Substitutions in an antibody Fv against a PqqD family protein

The starting design is an antibody Fv modelled against a PqqD family protein from an Acidobacteriota bacterium. Nothing here is measured: the structures are predicted, and every outcome is computed from their interfaces.

Starting design: VH: QVQLVESGGGLVKPGGSLRLSCAASGFTFSNNPMNWVRQAPGKGLEWVGRINSKDYGYTTDHAAPVKGRFAISRDDSENTLYLQMNSLKTEDTAVYYCTTYTVSGRFIPVRDFHVWGQGTMVTVSS VL: DIQMTQSPSSLSASVGDRVTITCRAGQSTEGLYNWYQQKPGKAPKLLIYADDFLQSGVPSRFSGSGSGTDFTLTISSLQREDFATYYCQQIDEYWSFGGGTKVEIK

Target: MQYFIRSESVVSRVIAGETLIIPVRKGVGDLASIYSLNPVATVIWQAIQQPCHKQEIVTAIEQEFAGDRQQIEHDVDSFLDEMHSAGLIAPVEPRALGVSA

Here is the predicted structure of the unmutated complex.
């Protein structure tokens, strides 16, 4: 069972209704990207303000959008994979959060 | 190559109408909010308005001086942004630019770089 | 809608000079700030985005800084190709541009 947290290496801002994720600037030559979240990804990002399990994220999406649960699970998996690969989030073990496995 | 090309500028009398187009290529147009910015001769840059992408419901916002007179629309199947200008005034005389950030990716769009067209001149004079 | 006060409106400088251009927003917001360079007859060129990120292909002599309501573009060693007009921009619900700063050869 895996929980996710936001990286401390980013901040987010809402500009004209659009959620942007902005990497904390690091050094000369850092070519960090700015990420723009679509509406579904925005709900996911908001859900992980606190450490959050994937199924809780799927439930949050189901409350906001009509859709097939299996497709929602695929979209959440893709979102989390993309965010993790970009270094914007990290998985956290339940024991590190004080939660039983 | 990423490109924006404005067209439709010209001479028009006060009170007239004109429609500008902005043709986009080299990126996924439908993913991007689009903006119009103008510049009167010898003056600074002035934002005209924005139209959001389909994901944000194609909502629009306009600067106060043009609100109610200008309308922004887009045709994603033709990769084209439009600016309909009605009730034109001499103070609307300017070069009109379309501009955006290019966006790639499906769920976590990455903003790559800012793109401007070359501009199209609109002259409002009797 | 935020008023942006850019200063100076013009300046004269020599090649090699350090140049500083400032923008002041009428109120503090969570908006983002950009800087543009514009040469006569050309579209604006983005230099700095999101307060202090350098746009790809822009020389490292350009830098952005600031917080709250005060923002600065610095050119650490002015080059011949840097004589142009510079604009600050705040992106929030609406876009707001500063009035521009013309940098001229002294």
């Amino acid at each position: 069972m895996q929980y996710f947290i936001r990286s401390e290496s980013v901040v987010s801002r809402v500009i004209a209704g659009e959620t942007l994720i902005i990497p904390v600037r690091k050094g000369v030559g850092d070519l960090a990207s700015i990420y723009s979240l679509n509406p579904v990804a925005t709900v996911i990002w908001q859900a992980i303000q606190q450490p959050c399990h994937k199924q809780e994220i799927v439930t949050a999406i189901e409350q906001e959008f009509a859709g097939d649960r299996q497709q929602i699970e695929h979209d959440v998996d893709s979102f989390l994979d993309e965010m993790h690969s970009a270094g914007l989030i990290a998985p956290v073990e339940p024991r590190a959060l004080g939660v039983s496995a | 190559q990423v490109q924006l090309v404005e067209s439709g500028g010209g001479l028009v009398k006060p009170g007239g109408s004109l429609r500008l187009s902005c043709a986009a290529s080299g990126f996924t147009f439908s993913n991007n909010p689009m903006n119009w910015v103008r510049q009167a001769p010898g003056k600074g840059l002035e934002w005209v308005g924005r139209i959001n992408s389909k994901d944000y419901g194609y909502t629009t916002d306009h600067a106060a001086p043009v609100k109610g007179r200008f309308a922004i629309s887009r045709d994603d199947s033709e990769n084209t942004l439009y600016l309909q200008m009605n009730s034109l005034k001499t103070e609307d005389t300017a070069v009109y630019y379309c501009t955006t950030y290019t966006v790639s990716g499906r769920f976590i769009p990455v903003r790559d770089f800012h793109v401007w067209g070359q501009g199209t001149m609109v002259t409002v004079s009797s | 809608d935020i008023q942006m006060t850019q200063s100076p409106s013009s300046l004269s400088a020599s090649v090699g000079d350090r140049v500083t251009i400032t923008c002041r927003a009428g109120q503090s917001t969570e908006g983002l700030y950009n800087w543009y360079q514009q040469k006569p007859g050309k579209a604006p060129k983005l230099l700095i985005y999101a307060d202090d990120f350098l746009q790809s292909g822009v020389p490292s002599r350009f830098s952005g800084s600031g917080s709250g309501t005060d923002f600065t573009l610095t050119i650490s060693s002015l080059q011949r190709e840097d004589f142009a007009t510079y604009y600050c921009q705040q992106i929030d619900e609406y876009w707001s541009f500063g009035g521009g700063t013309k940098v001229e050869i002294k």

Numbering runs sequentially along each chain, and binder residues are marked VH or VL. CDR-H3 lies along a target strand, where VH P109 and VH R111 pair backbones with target S36 and I34. VH R111 also forms a salt bridge with target E18, while VH F107 and VH I108 meet the helix carrying target E82. In CDR-H2, VH D55 and VH Y56 rest against target P39. VL L32 lies against target R13, I15 and I22, and VL D52 against target R25. This design is the first running best.

1. What happens with VH N52K and VH V110K together? The mutant ranks higher than the start and becomes the running best. In CDR-H2, VH N52 has no steady contact, whereas the longer lysine hydrogen-bonds to the backbone of target A16. In CDR-H3, VH K110 keeps valine's contact with target Y35 and adds target S33. Extra reach may help at either site, but the two effects cannot be separated.

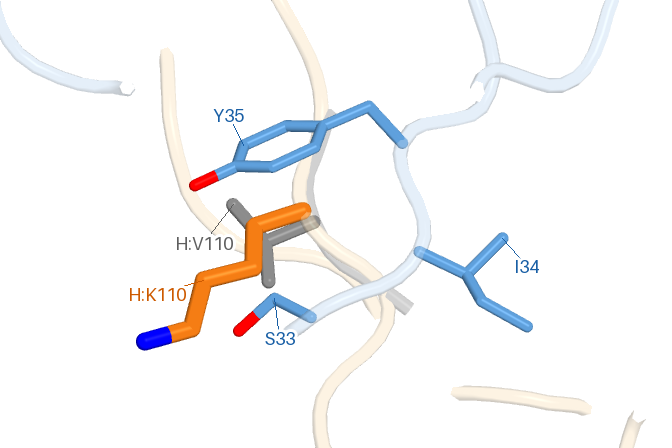
VH V110K beside target S33, I34 and Y35, with the old side chain gray, the new one orange and target residues blue. The close-ups each come from a single predicted structure, whose polar contacts are dashed; the text counts only contacts that most of the models share.

2. How does VH Y56L fare with VL F53Y? This is a far poorer predicted binder, and the running best stands. Leucine still touches target E18 but loses tyrosine's contact with target P39 and its hydrogen bond to the target L37 backbone. In CDR-L2, VL Y53 gains hydrogen bonds to the backbone of target P23 and V24 while leaving target I22. New hydrogen bonds evidently do not guarantee a gain.

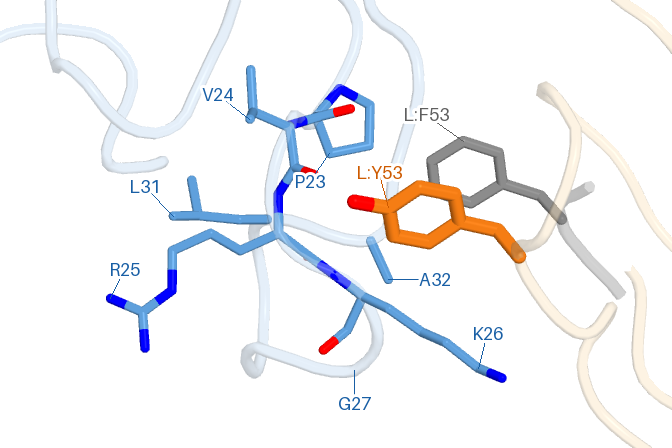
VL F53Y with target P23, V24, R25, K26 and A32.

3. What do VH F107H and VH R111K do in CDR-H3? They lower the ranking and are dropped. Histidine keeps phenylalanine's contacts with target S78, F79 and E82, but a backbone hydrogen bond to target N38 disappears. Lysine preserves the salt bridge to target E18 and touches target S36 in place of L20. Either the more polar ring or the altered packing could be responsible.

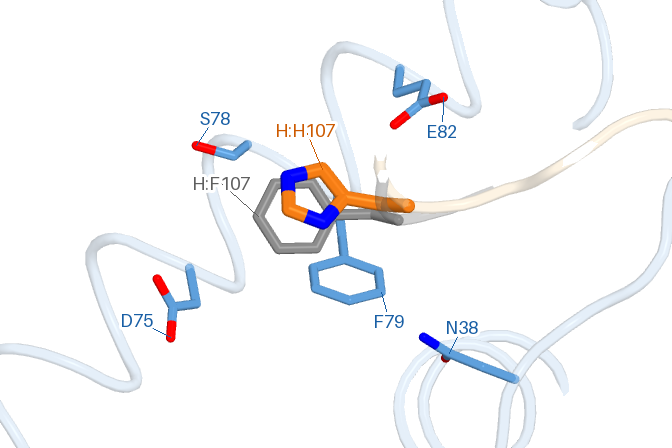
VH F107H near target N38, S78, F79 and E82.

4. Where does VL L32S rank on its own? It falls far below the running best. Leucine in CDR-L1 lies against target I15 and I22, and serine reaches only the former. VH F107 also loses its backbone hydrogen bond to target N38. A small polar side chain probably makes a poor partner for these hydrophobic strand residues.

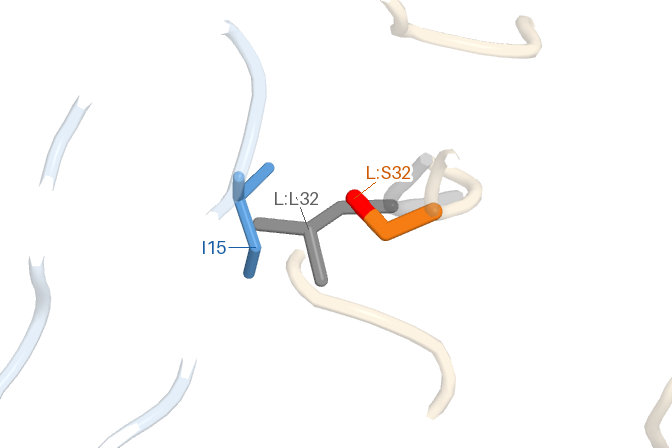
VL L32S beside target I15, with the old binder laid onto the new pose.

5. What follows from VL I91E in CDR-L3? The result is a better predicted binder, and the glutamate is carried forward. Old and new side chains alike only graze target I15. Elsewhere, VH Y56 gains contact with target N38 and the VH R106 backbone bonds to target E82, while VH R111 loses its salt bridge to target E18 and contact with target L20. The local contacts do not explain the gain.

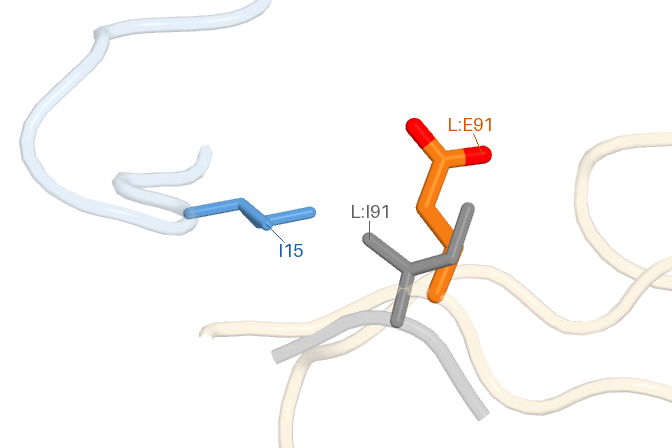
VL I91E next to target I15.

6. How do VH P109K and VH R111I compare with the running best? The mutant ranks higher and replaces it. Both positions keep their backbone pairing with target S36 and I34, and the lysine now also rests against target S36. Nearby, the backbones of VH R106 and VH F107 bond to target N38, and VH I108 reaches target L88. VH F107 leaves target S78 and sits among target V40, A41, I44, F79, E82 and M83. The pair may let CDR-H3 settle more snugly between the helices.

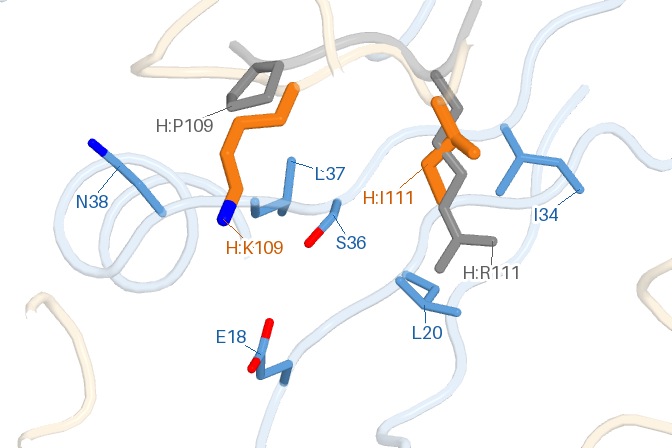
VH P109K and VH R111I with target E18, I34, S36 and N38.

7. What comes of pairing VH Y56S with VL Y49L? It gives a poorer predicted binder, so neither is kept. Serine makes no steady contact, giving up tyrosine's packing against target E18 and P39 and its bond to the target L37 backbone. The VL framework leucine still meets target I34, as its predecessor does. The lost VH contacts seem the likelier cause.

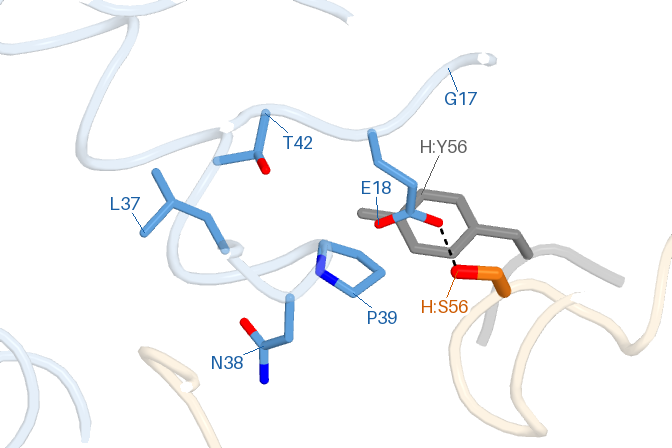
VH Y56S near target E18, L37, N38 and P39.

8. Does the ranking move with VH K109L and VL L32T? It drops, leaving the running best unchanged. VH L109 retains lysine's backbone pairing and packing with target S36. VL T32 keeps leucine's contact with target R13 but loses target I15, and VH R106 no longer bonds to target N38. Reduced hydrophobic cover from VL would fit the serine result, though this pair does not isolate it.

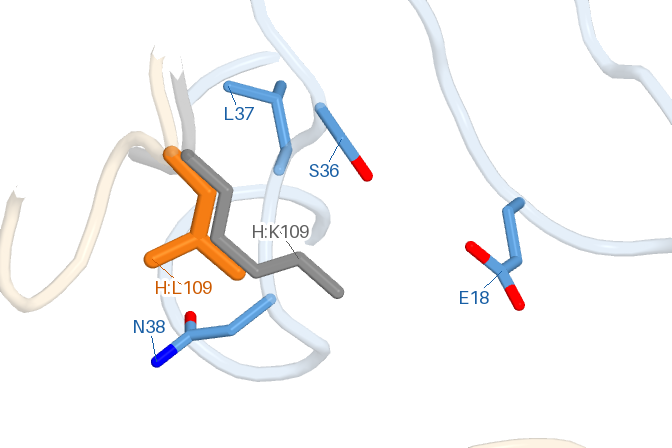
VH K109L beside target E18, S36, L37 and N38.

9. What is the effect of VH F107I with VH K109S? The mutant ranks lower and is set aside. Isoleucine touches target F79 and E82 but loses the ring's contacts with target V40, A41, I44 and M83, along with the backbone pairing to target N38. Serine preserves the contacts with target S36. The shorter, branched isoleucine probably fills the space between the helices less well.

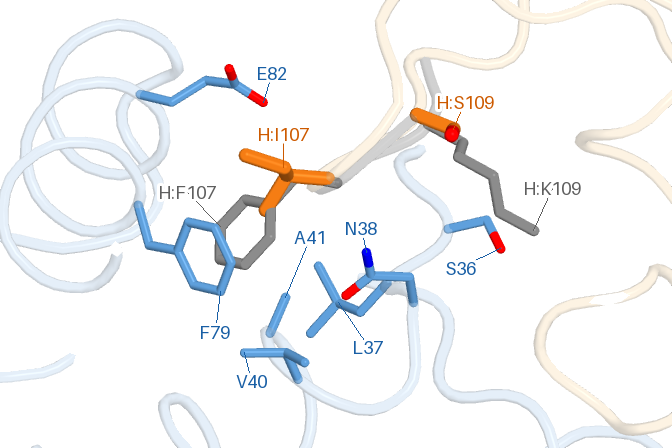
VH F107I and VH K109S with target S36, N38, F79 and E82.

10. How does the design respond to VH R106K and VL G31L? It becomes a poorer predicted binder, and both are discarded. Each position loses a backbone hydrogen bond, to target N38 and R13 respectively, and the new residues only brush the surface. Side chains can influence where a backbone lies, so either substitution may shift its loop.

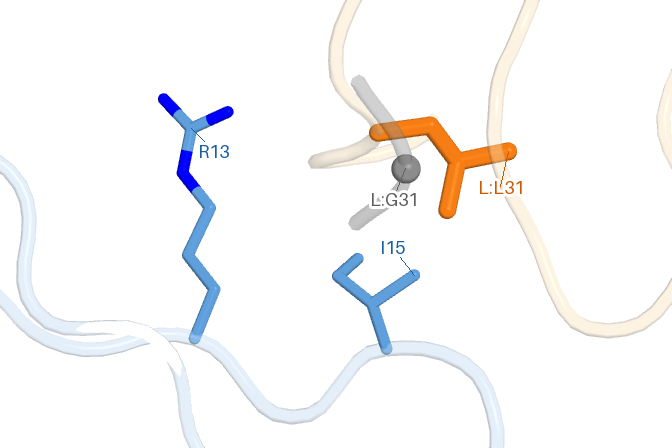
VL G31L near target R13 and I15.

11. What about the neighbouring substitutions VH D55Y and VH Y56F? This mutant ranks far lower and is not kept. VH Y55 scarcely meets target P39, where aspartate rests against it. Phenylalanine still contacts target E18 and P39 but has no hydroxyl to bond to the target L37 backbone. CDR-H3 also loses its backbone bonds to target N38, so the cost may extend beyond CDR-H2.

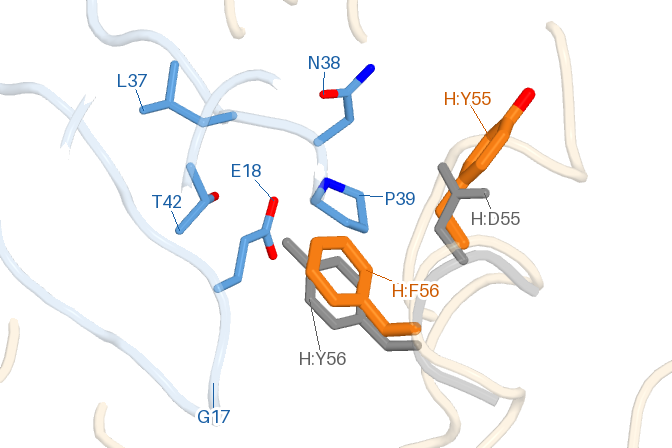
VH D55Y and VH Y56F with target E18, L37, N38 and P39.

12. Where do VH F107Y and VL G31K place the design? They put it below the running best, which stays. Tyrosine keeps the backbone pairing with target N38 and contact with target F79, but loses target V40, A41, I44, E82 and M83. Its hydroxyl may be unwelcome in this largely hydrophobic pocket. VL K31 also lacks glycine's backbone bond to target R13.

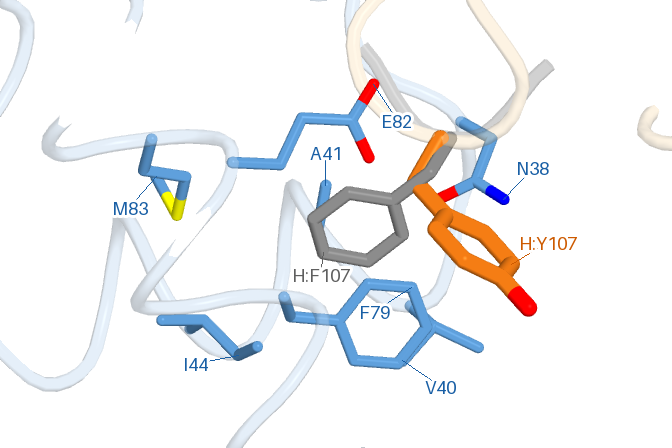
VH F107Y with target N38, V40, A41, I44, F79 and M83.

13. What do VH Y101Q and VL D92Y produce? They give a better predicted binder, the new running best. VH Y101 only skims target E18 and S36, and glutamine has no steady contact. In CDR-L3, tyrosine grazes target V14 as well as the target I15 and A16 that aspartate brushes. VH Y56 gains contact with target N38, and VL L32 with target I22. The benefit may be indirect, since the substituted residues' own contacts explain little.

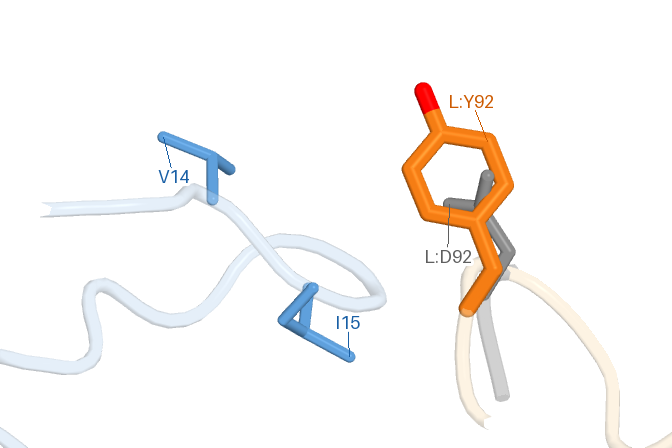
VL D92Y beside target V14 and I15.

14. How does VH D55N perform alongside VL D52T? The mutant is a far poorer predicted binder, so both aspartates stay. Asparagine maintains the contact with target P39. Threonine still touches target R25, but without aspartate's salt bridge or backbone hydrogen bond. Losing that charge pair is a plausible cause, although VH contacts with target N38 and V40 also disappear.

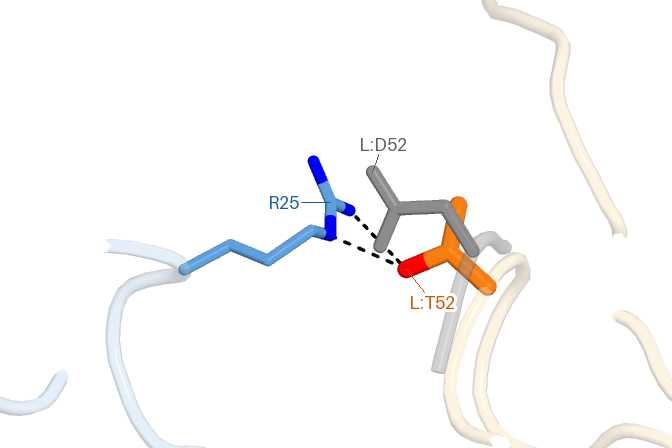
VL D52T next to target R25.

15. What happens when VH F107H is combined with VL G31D? The design ranks lower, and the running best holds. Histidine keeps the backbone pairing with target N38 and contact with target F79, but loses the rest of phenylalanine's pocket. VL D31, like the glycine here, hardly meets target I15. The contacts suggest that the polar ring is the larger problem.

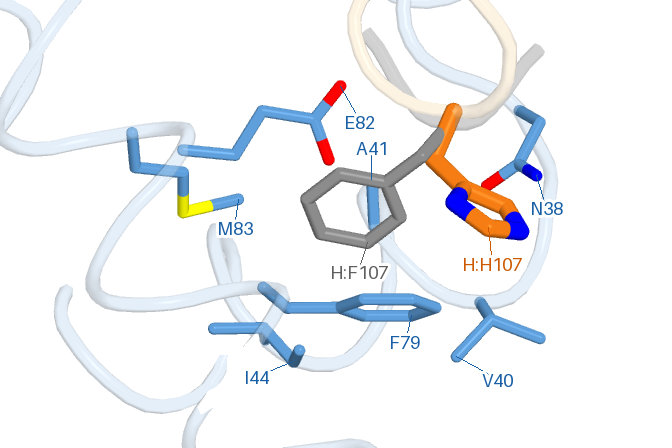
VH F107H with target N38, V40, A41, I44, F79 and M83.

16. How do VH K110D and VL E30N affect the prediction? The ranking falls steeply, and neither is carried forward. Aspartate keeps contact with target Y35 and hydrogen-bonds to target S33, where lysine packs. VL N30 turns a glancing contact with target R13 into a backbone hydrogen bond. However, VH F107 loses target A41, I44 and E82, which may outweigh the new bonds.

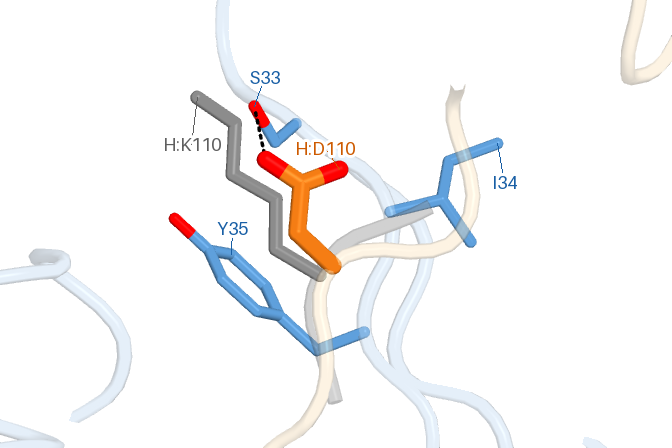
VH K110D beside target S33, I34 and Y35.

17. What does VL L32E do by itself? It makes a far poorer predicted binder, so leucine remains. Glutamate touches target I15 and I22, while leucine in the running best meets only the latter. Placing a charge against these hydrophobic residues probably costs more than the added contact returns. VH contacts with target N38 and V40 are lost too.

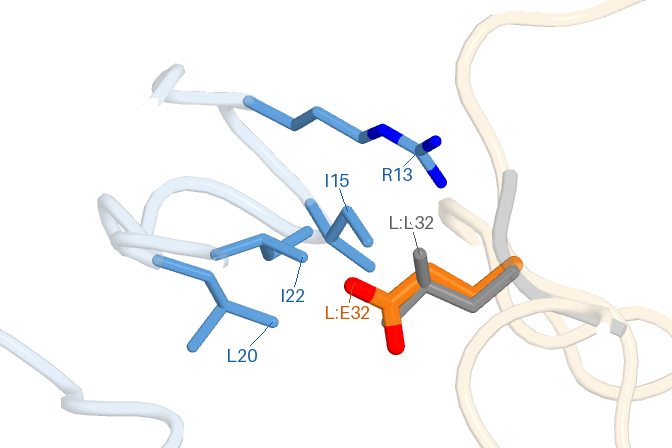
VL L32E with target R13, I15, L20 and I22.

18. Where does VH D55L with VL D52G rank? It lands far below the running best and is dropped. Leucine contacts target N38 in place of P39, and glycine loses the salt bridge and backbone bond to target R25. VH F107 also slips away from target V40 and A41. As in mutant 14, the missing charge pair may matter, but both aspartates change together.

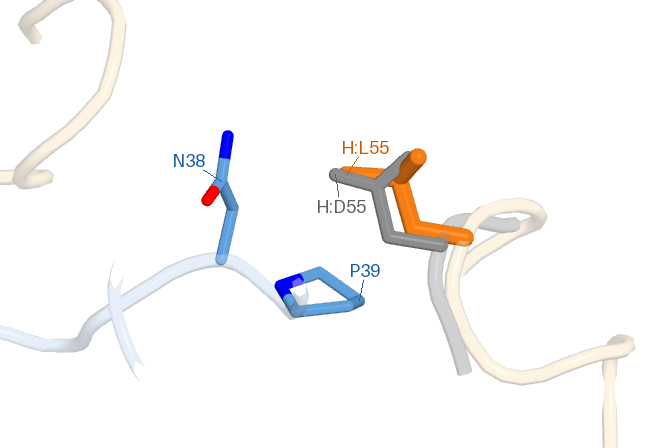
VH D55L near target N38 and P39.

Mutant 13 is the best overall, a far better predicted binder than the start, with a confidently modelled interface. It carries VH N52K, Y101Q, P109K, V110K and R111I, together with VL I91E and D92Y.

Final design: VH: QVQLVESGGGLVKPGGSLRLSCAASGFTFSNNPMNWVRQAPGKGLEWVGRIKSKDYGYTTDHAAPVKGRFAISRDDSENTLYLQMNSLKTEDTAVYYCTTQTVSGRFIKKIDFHVWGQGTMVTVSS VL: DIQMTQSPSSLSASVGDRVTITCRAGQSTEGLYNWYQQKPGKAPKLLIYADDFLQSGVPSRFSGSGSGTDFTLTISSLQREDFATYYCQQEYEYWSFGGGTKVEIK

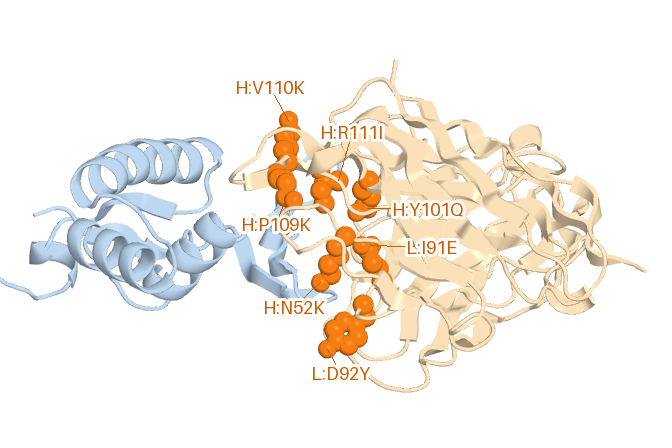
The final complex, with the target pale blue, the binder pale orange and side chains that differ from the start as orange spheres.

Against this target, the predictions favor a CDR-H3 whose backbone pairs with target I34, S36 and N38 and whose side chains fill the neighbouring hydrophobic pocket. VH F107 sits between the helices, with VH I108 against target Y35, L37, M83 and L88. Mutants carrying histidine, tyrosine or isoleucine at VH 107 all rank lower, though each has a second substitution. Along the strand, the favored set is VH K109, K110 and I111, and the starting salt bridge to target E18 appears dispensable.

Around this core, the predictions favor tyrosine at VH 56 to bond to the target L37 backbone, lysine at VH 52 to reach target A16, and aspartates at VH 55 and VL 52, facing target P39 and R25. These preferences rest on paired substitutions. Single substitutions support glutamate over isoleucine at VL 91, for unclear reasons, and hydrophobic leucine at VL 32, near target I15 and I22. The predictions argue against small polar or acidic side chains at VL 32, and against gaining hydrogen bonds at the expense of hydrophobic packing.